User: What is the target, and where does the binder sit?

Reply: The target is Ctc/L25/TL5, a ribosomal 5S rRNA E-loop-binding protein from Paenibacillus, possibly just one domain of it. The site spans strands and loops, mixing hydrophobic side chains with polar and charged ones. All structures and binding effects here are computed, and none has been tested experimentally.

User: Here is the target sequence: MMQHFQAVTRNSENRGALRQLRKEGRLPCVLLHKGTSVNLHLDEKKFSMWVRDTTSSQLELSFDGADSITATVKEIQRHPVTNDIVHADLLRM

And here is the starting 84-residue minibinder: NHDSPKVRRLKKEMAKDLRKAQKKFAKSKEKAAKEARKLIEKYLKKMDLPPSERNFMRMLKRALKDNPGQVNEIIEMLIESLEQ

Predicted starting complex, target first:
């Protein structure tokens, strides 16, 4: 029912680093909680397939097999020409 | 949710300790992260928390180790989670 994603935190917001992450198959995301935010990335293909196939906005996040938390997809940003997902805002539940 | 009076008190103490660590180690994200990870470990042992809250704190503890560039942001997210 709820899909699980392995998350990795990231340091950089510059466009070169984000392009490199996407080339590596990782989707840049931000985890949001009460006005605070932490940058992360997860598997882009898995996320995109899940978004297309699901009616749920809830997912599980973990770091390297650590205990998971639940988040909801708050917003998705898409490339204006290809419609590919290029970034997602995730809200801690 | 309905934290016990003990858990509510401990969350306030933890948030205060985290802010103190940020001030004490304002010039060293590495030291702030080490202190924050110690505080997470300390308070998780004292508090009887629901699994979802324990998991969130463990996730942030891991993020503090793995991401030296976002230490302050991670500590602030932890503080906000403690202050409901």

Rate the binder mutation Met59Phe: helps, hurts, or neutral?

Reply: It helps greatly, by prediction. In the binder's third helix, Met59 touches target Phe63 and Ile69. Phenylalanine keeps both and also reaches target Leu31, Leu61 and Ser62, so its ring probably fills this largely hydrophobic patch better. This variant becomes the current lead.

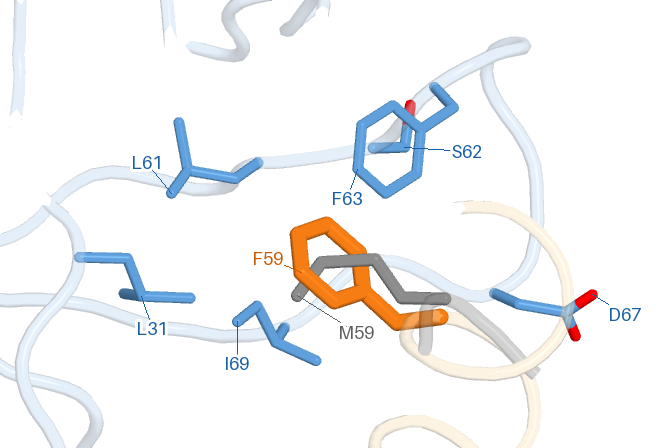
Met59Phe near target Leu31, Leu61, Phe63 and Ile69, with the old side chain gray, the new one orange and target residues blue. Dashes in these pictures mark polar contacts in a single prediction; the text counts only contacts that most of the models share.

User: Relative to the current lead, would Phe59Leu, Ala63Leu and Gln84Glu raise or lower binding?

Reply: Lower it sharply, the predictions say. Leu59 retains only target Phe63 and Ile69. Binder Leu63 adds contact with target Thr9, and Glu84 forms a salt bridge with target Lys34. Losing the ring may outweigh these gains, but no mutation is isolated.

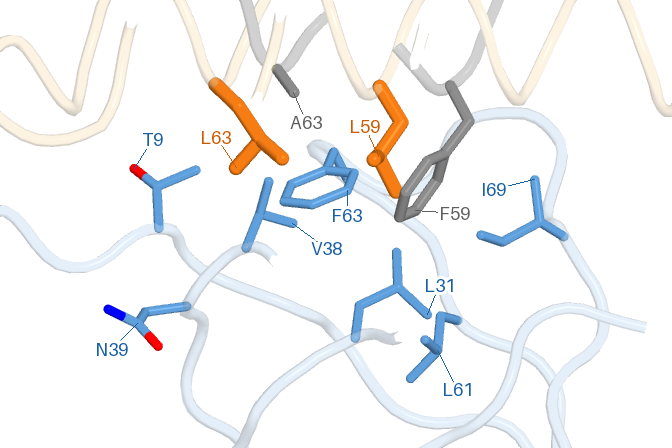
Phe59Leu and Ala63Leu near target Thr9, Phe63 and Ile69.

User: Would Phe59Asn, Asn67His and Glu80Asp make the binder better?

Reply: Probably not; it looks far worse, with no reliable binding pose. The round replaces the ring, an asparagine hydrogen-bonded to target Thr9 and Asn11, and a glutamate touching target Thr36. Any of these could matter.

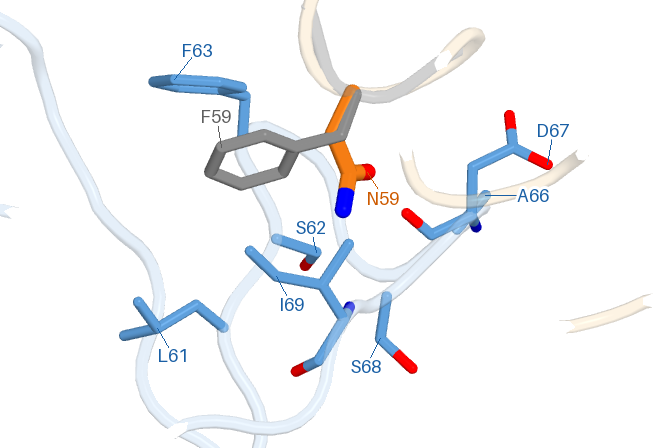
Phe59Asn overlaid on the earlier pose, near target Leu61, Phe63 and Ile69.

User: Is Phe59Asp an upgrade?

Reply: No, a large predicted downgrade. The binder cannot be placed with confidence, plausibly because a short, charged side chain is costly to bury against target Leu61, Phe63 and Ile69.

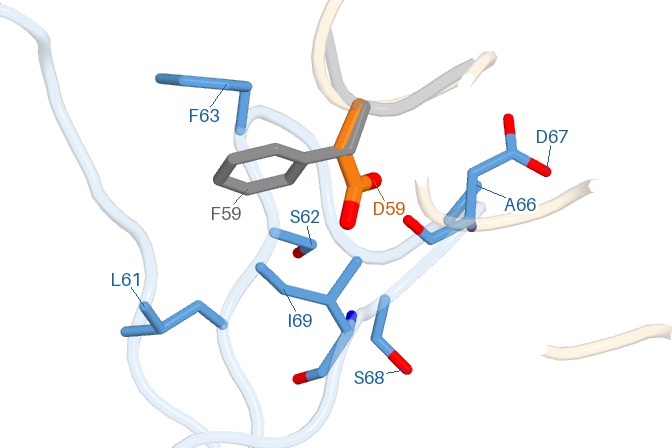
Phe59Asp overlaid on the earlier pose, near target Phe63, Asp67 and Ile69.

User: If we swap in Arg58Asn, Phe59Ile and Gln70Asn, does the binder hold on any differently?

Reply: Yes, it is predicted to lose much of its hold, and its pose is uncertain. Besides the ring, it gives up the arginine paired with target Asp67 and shortens the glutamine that hydrogen-bonds to the target backbone at Arg10 and Asn39. The effects cannot be separated.

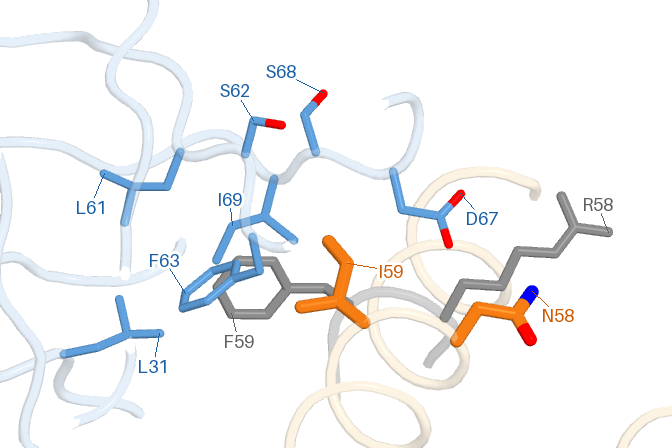
Phe59Ile and Arg58Asn near target Phe63, Asp67 and Ile69.

User: True or false: Ile74Gln would cost the binder some binding.

Reply: True, much of the predicted binding is lost. Ile74, in the binder's fourth helix, rests against target Val38. Glutamine yields no dependable pose, suggesting that this contact needs a nonpolar side chain.

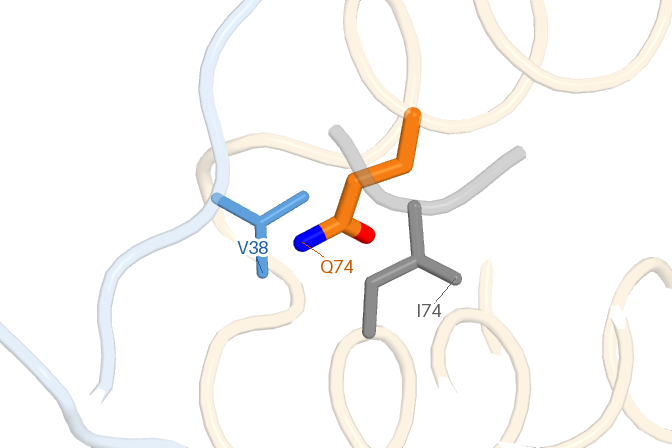
Ile74Gln beside target Val38.

User: Rate Phe59Trp: helps, hurts, or neutral?

Reply: It hurts badly in the predictions. Tryptophan keeps most of the ring's partners but trades target Leu61 for Leu40, while binder Arg58 loses its salt bridge to target Asp67. The larger ring may fit awkwardly, though the contacts hardly explain so large a drop.

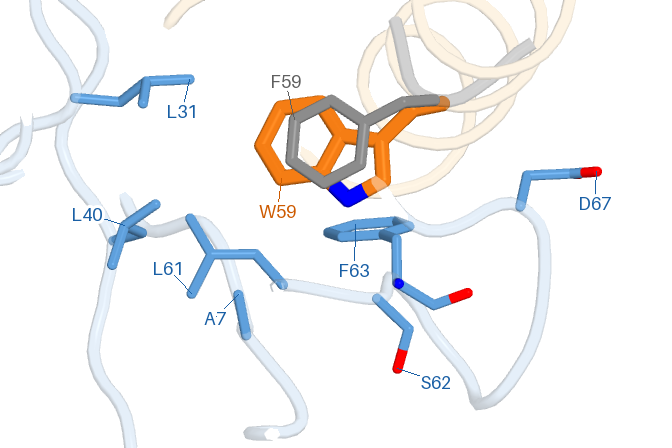
Phe59Trp among target Leu31, Leu40, Leu61 and Phe63.

User: Would Phe59Val, Arg62Lys and Gly69Glu raise or lower binding relative to the current lead?

Reply: Neither; predicted binding is about unchanged, so the lead stays. Val59 keeps target Phe63 and Ile69 but exchanges Leu31, Leu61 and Ser62 for Asp67 and Ser68. Lys62 touches target Phe63 and Asp64 without arginine's salt bridge, and Glu69 rests against target Asn11, which glycine only grazes. Either valine is tolerated or the other mutations compensate.

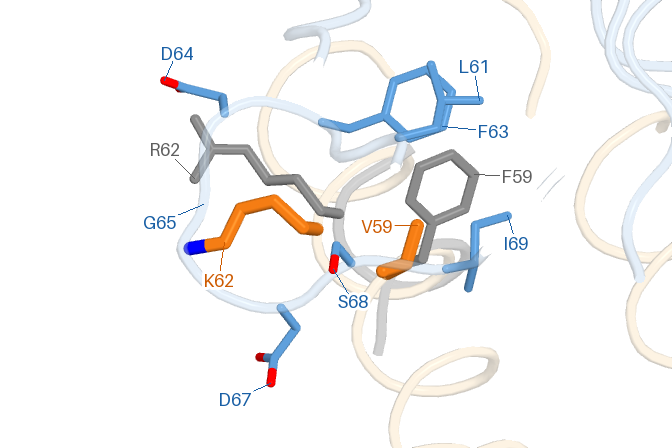
Phe59Val and Arg62Lys near target Phe63, Asp64 and Ile69.

User: Would Ser81Trp make the binder better?

Reply: Probably not; it looks much worse. Ser81, in the binder's fourth helix, just brushes target His33. With tryptophan no convincing pose emerges, perhaps because there is too little room.

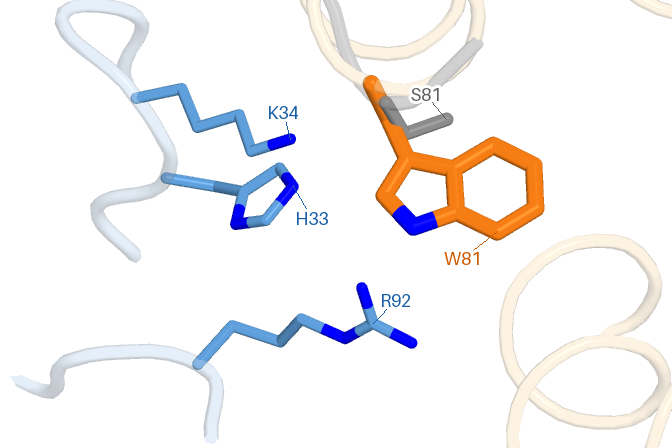
Ser81Trp overlaid on the earlier pose, near target His33, Lys34 and Arg92.

User: Is the combination of Phe56Leu, Phe59Lys and Glu73Phe an upgrade?

Reply: No, a steep predicted downgrade, with the pose unresolved. In the lead, binder Phe56 lies against target His33, Ile69 and Arg92, while Glu73 skims target Ser37 and Val38. Putting lysine's charge into the hydrophobic patch is a plausible cause, but the other mutations may contribute.

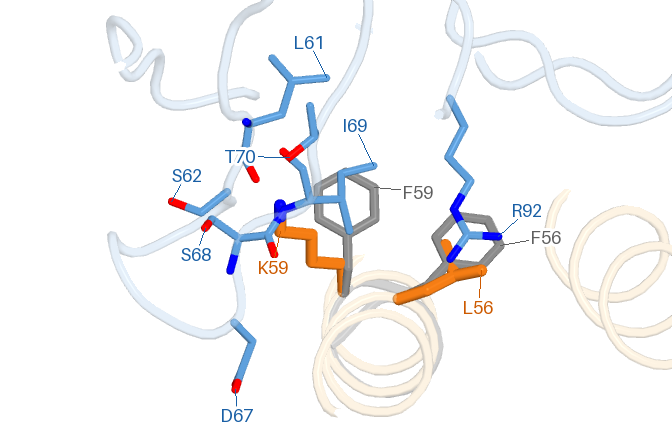
Phe59Lys and Phe56Leu overlaid on the earlier pose, near target Leu61, Ile69 and Arg92.

User: If we swap in Arg37Met, does the binder hold on any differently?

Reply: Yes, its modelled hold weakens. Neither side chain at this position in the binder's second helix steadily touches the target. Elsewhere, binder Phe59 trades target Leu61 for Thr9, and contact with target Asp67 thins. The effect seems indirect, and its cause is unclear.

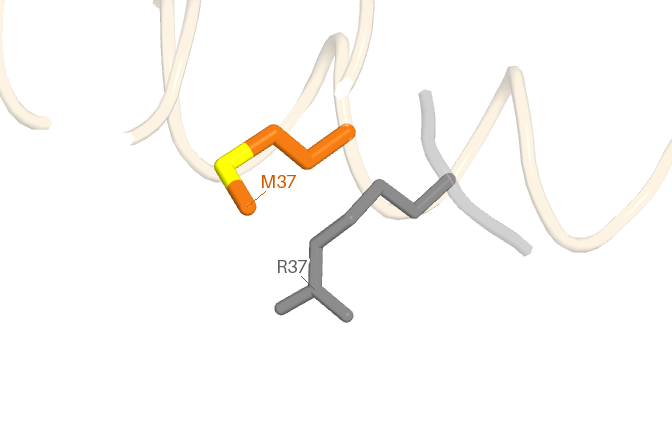
Arg37Met, with no target residue close enough to draw.

User: True or false: Arg62Ala would cost the binder some binding.

Reply: False; predicted binding rises greatly. Arg62, in the binder's third helix, touches target Phe63 and forms a salt bridge with Asp64, whereas alanine simply sits against Asp64. The bridge from binder Arg58 to target Asp67 also disappears. These losses do not explain the gain, though exposed salt bridges often contribute little, and alanine favors helices and may ease crowding. Arg62Ala joins Met59Phe in the current lead.

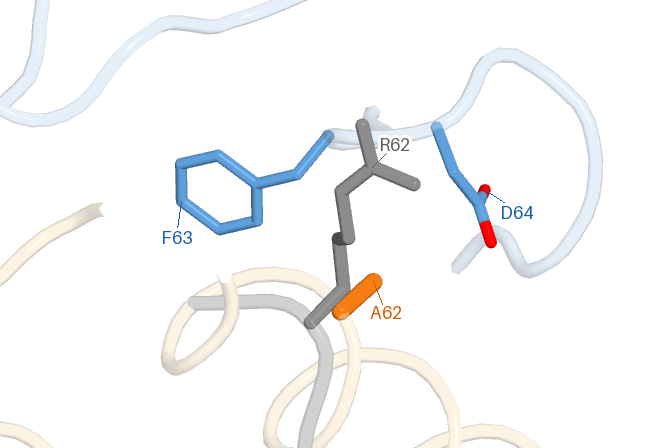
Arg62Ala beside target Phe63 and Asp64.

User: Rate Gln70Thr: helps, hurts, or neutral?

Reply: It is predicted to hurt severely. From a binder loop, Gln70 touches target Thr9, Arg10 and Asn39 and hydrogen-bonds to the Asn39 backbone. Threonine gives no trustworthy pose and is probably too short to make that bond.

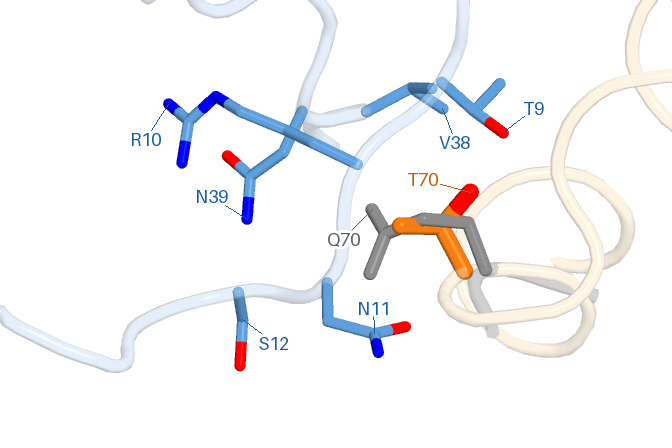
Gln70Thr overlaid on the earlier pose, near target Thr9, Arg10 and Asn39.

User: Relative to the current lead, would Ala63Tyr raise or lower binding?

Reply: It is expected to lower it greatly. Binder Ala63 nestles against target Phe63, while tyrosine meets target Leu18 in a different pose. The original arrangement probably cannot accommodate its bulk.

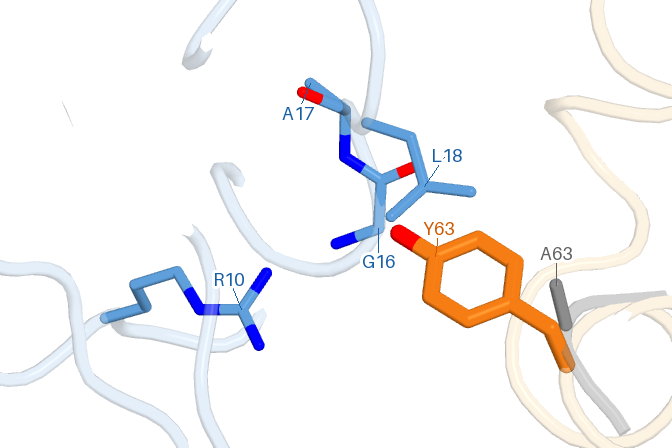
Ala63Tyr near target Arg10 and Leu18, with the old binder overlaid on the new pose.

User: Would Glu80Trp make the binder better?

Reply: Probably not; it looks far worse. Glu80, in the binder's fourth helix, leans on target Thr36. Tryptophan leaves the placement uncertain, perhaps because a large ring suits this polar spot poorly.

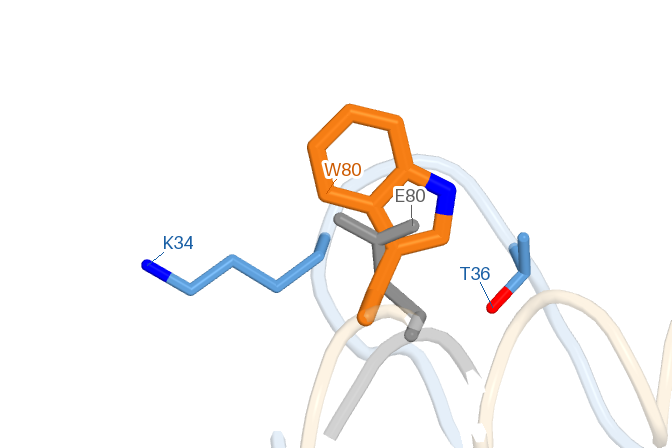
Glu80Trp near target Lys34 and Thr36.

User: Is Phe59Glu an upgrade?

Reply: No, a major computed downgrade, without a reliable pose. Glutamate is longer than aspartate but presumably shares its problem, bringing a charge to where the ring meets target Leu31, Leu61, Phe63 and Ile69.

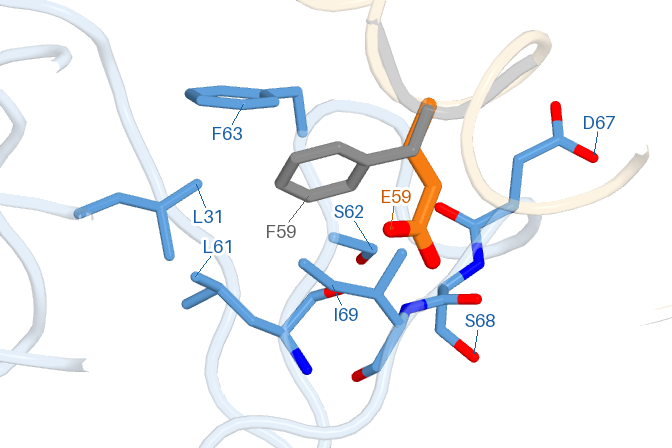
Phe59Glu overlaid on the earlier pose, near target Leu31, Leu61 and Phe63.

User: If we swap in Ala32Leu, Asn55Lys and Glu73Asn, does the binder hold on any differently?

Reply: Yes, its predicted hold is much weaker. Where binder Asn55 grazes target Ser68 and Ile69, lysine touches target Asp64 and Ala66 and hydrogen-bonds to the Asp64 backbone. Binder position 32 still lacks steady contact, and 73 remains marginal. The pose shifts, separating binder Phe56 from target His33 and Phe59 from target Leu31. That may explain the loss, but no single mutation can be blamed.

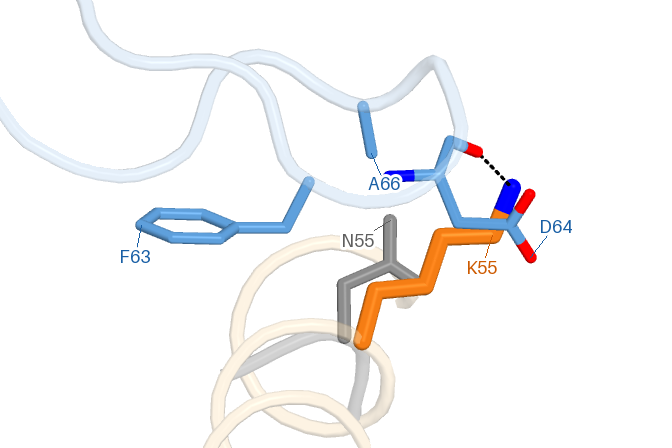
Asn55Lys near target Phe63, Asp64 and Ala66, with the old binder overlaid on the new pose.

User: True or false: Asp66Gln, Glu76Asp and Glu80Ala would cost the binder some binding.

Reply: False; it gains predicted binding. Binder Asp66 has no steady partner, but glutamine hydrogen-bonds to the target backbone at Ala7, Thr9 and Phe63 and touches target Val8 and Phe63. It is longer than aspartate and can donate hydrogen bonds. Binder position 76 still just brushes target Thr36, while Ala80 loosens contact with it. Gln66 offers a plausible explanation, though this round does not isolate it. All three mutations enter the current lead.

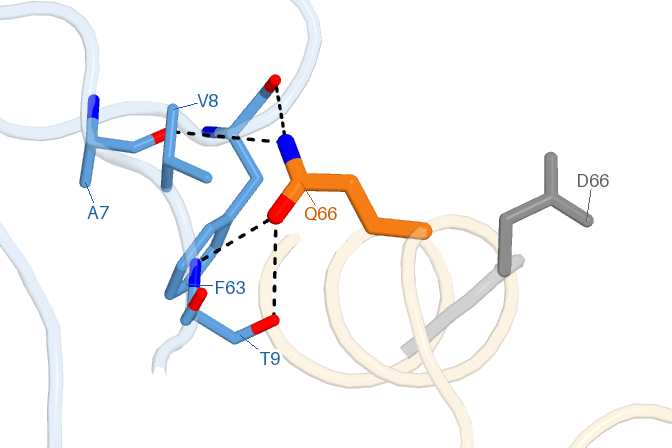
Asp66Gln near target Ala7, Val8, Thr9 and Phe63.

User: Rate Arg58Ile: helps, hurts, or neutral?

Reply: It hurts, by prediction. Binder Arg58 lies against target Asp67, which isoleucine scarcely reaches, and Gln66 loses its hydrogen bond to the target Phe63 backbone. Despite new hydrogen bonds elsewhere, a long, positive side chain seems better suited to this acidic loop.

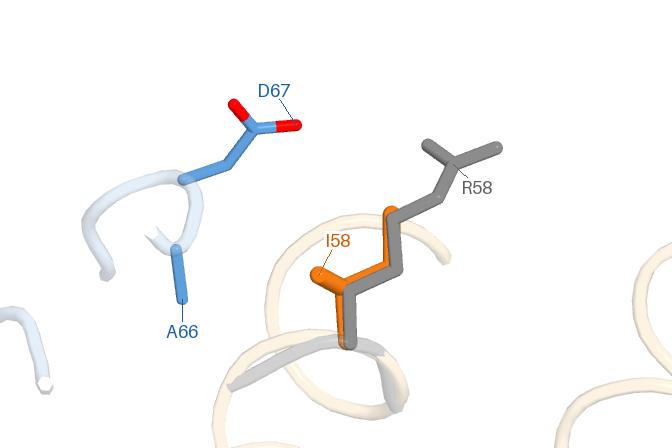
Arg58Ile near target Ala66 and Asp67.

User: Which design ranks best overall?

Reply: The one carrying Met59Phe, Arg62Ala, Asp66Gln, Glu76Asp and Glu80Ala. It is predicted to bind far better than the start, with a confidently modelled interface.

Its sequence is: NHDSPKVRRLKKEMAKDLRKAQKKFAKSKEKAAKEARKLIEKYLKKMDLPPSERNFMRFLKAALKQNPGQVNEIIDMLIASLEQ

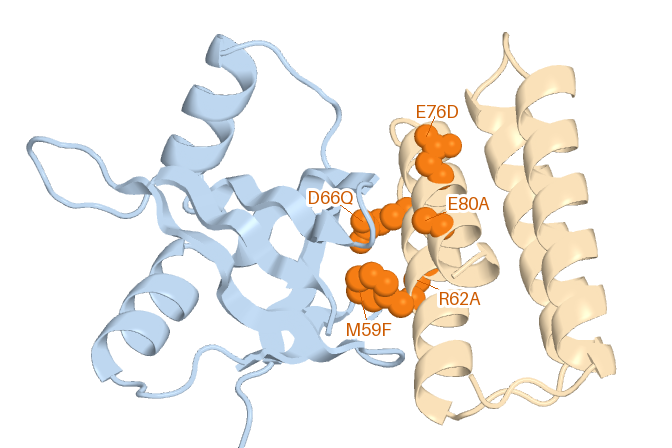
The final complex, with the target pale blue, the binder pale orange and side chains that differ from the start as orange spheres.

User: What does this target want from a binder?

Reply: The predictions favor a hydrophobic center built from the binder's third and fourth helices. Phe59 fills the patch around target Leu31, Leu61, Phe63 and Ile69, and nonpolar Ile74 covers target Val38. Binder Phe56 meets target His33, Ile69 and Arg92, and Met77 spans target Leu31 to His33 and Thr36 to Val38, though neither is tested alone.

Around that center, they favor long side chains that reach polar partners: binder Gln70 and probably Gln66 for the target backbone, and Arg58 for target Asp67. Small alanines suit binder positions 62 and 63.

They disfavor charge or tryptophan at binder position 59, a polar side chain at 74, a shorter one at 70, and bulky aromatics at 63, 80 and 81.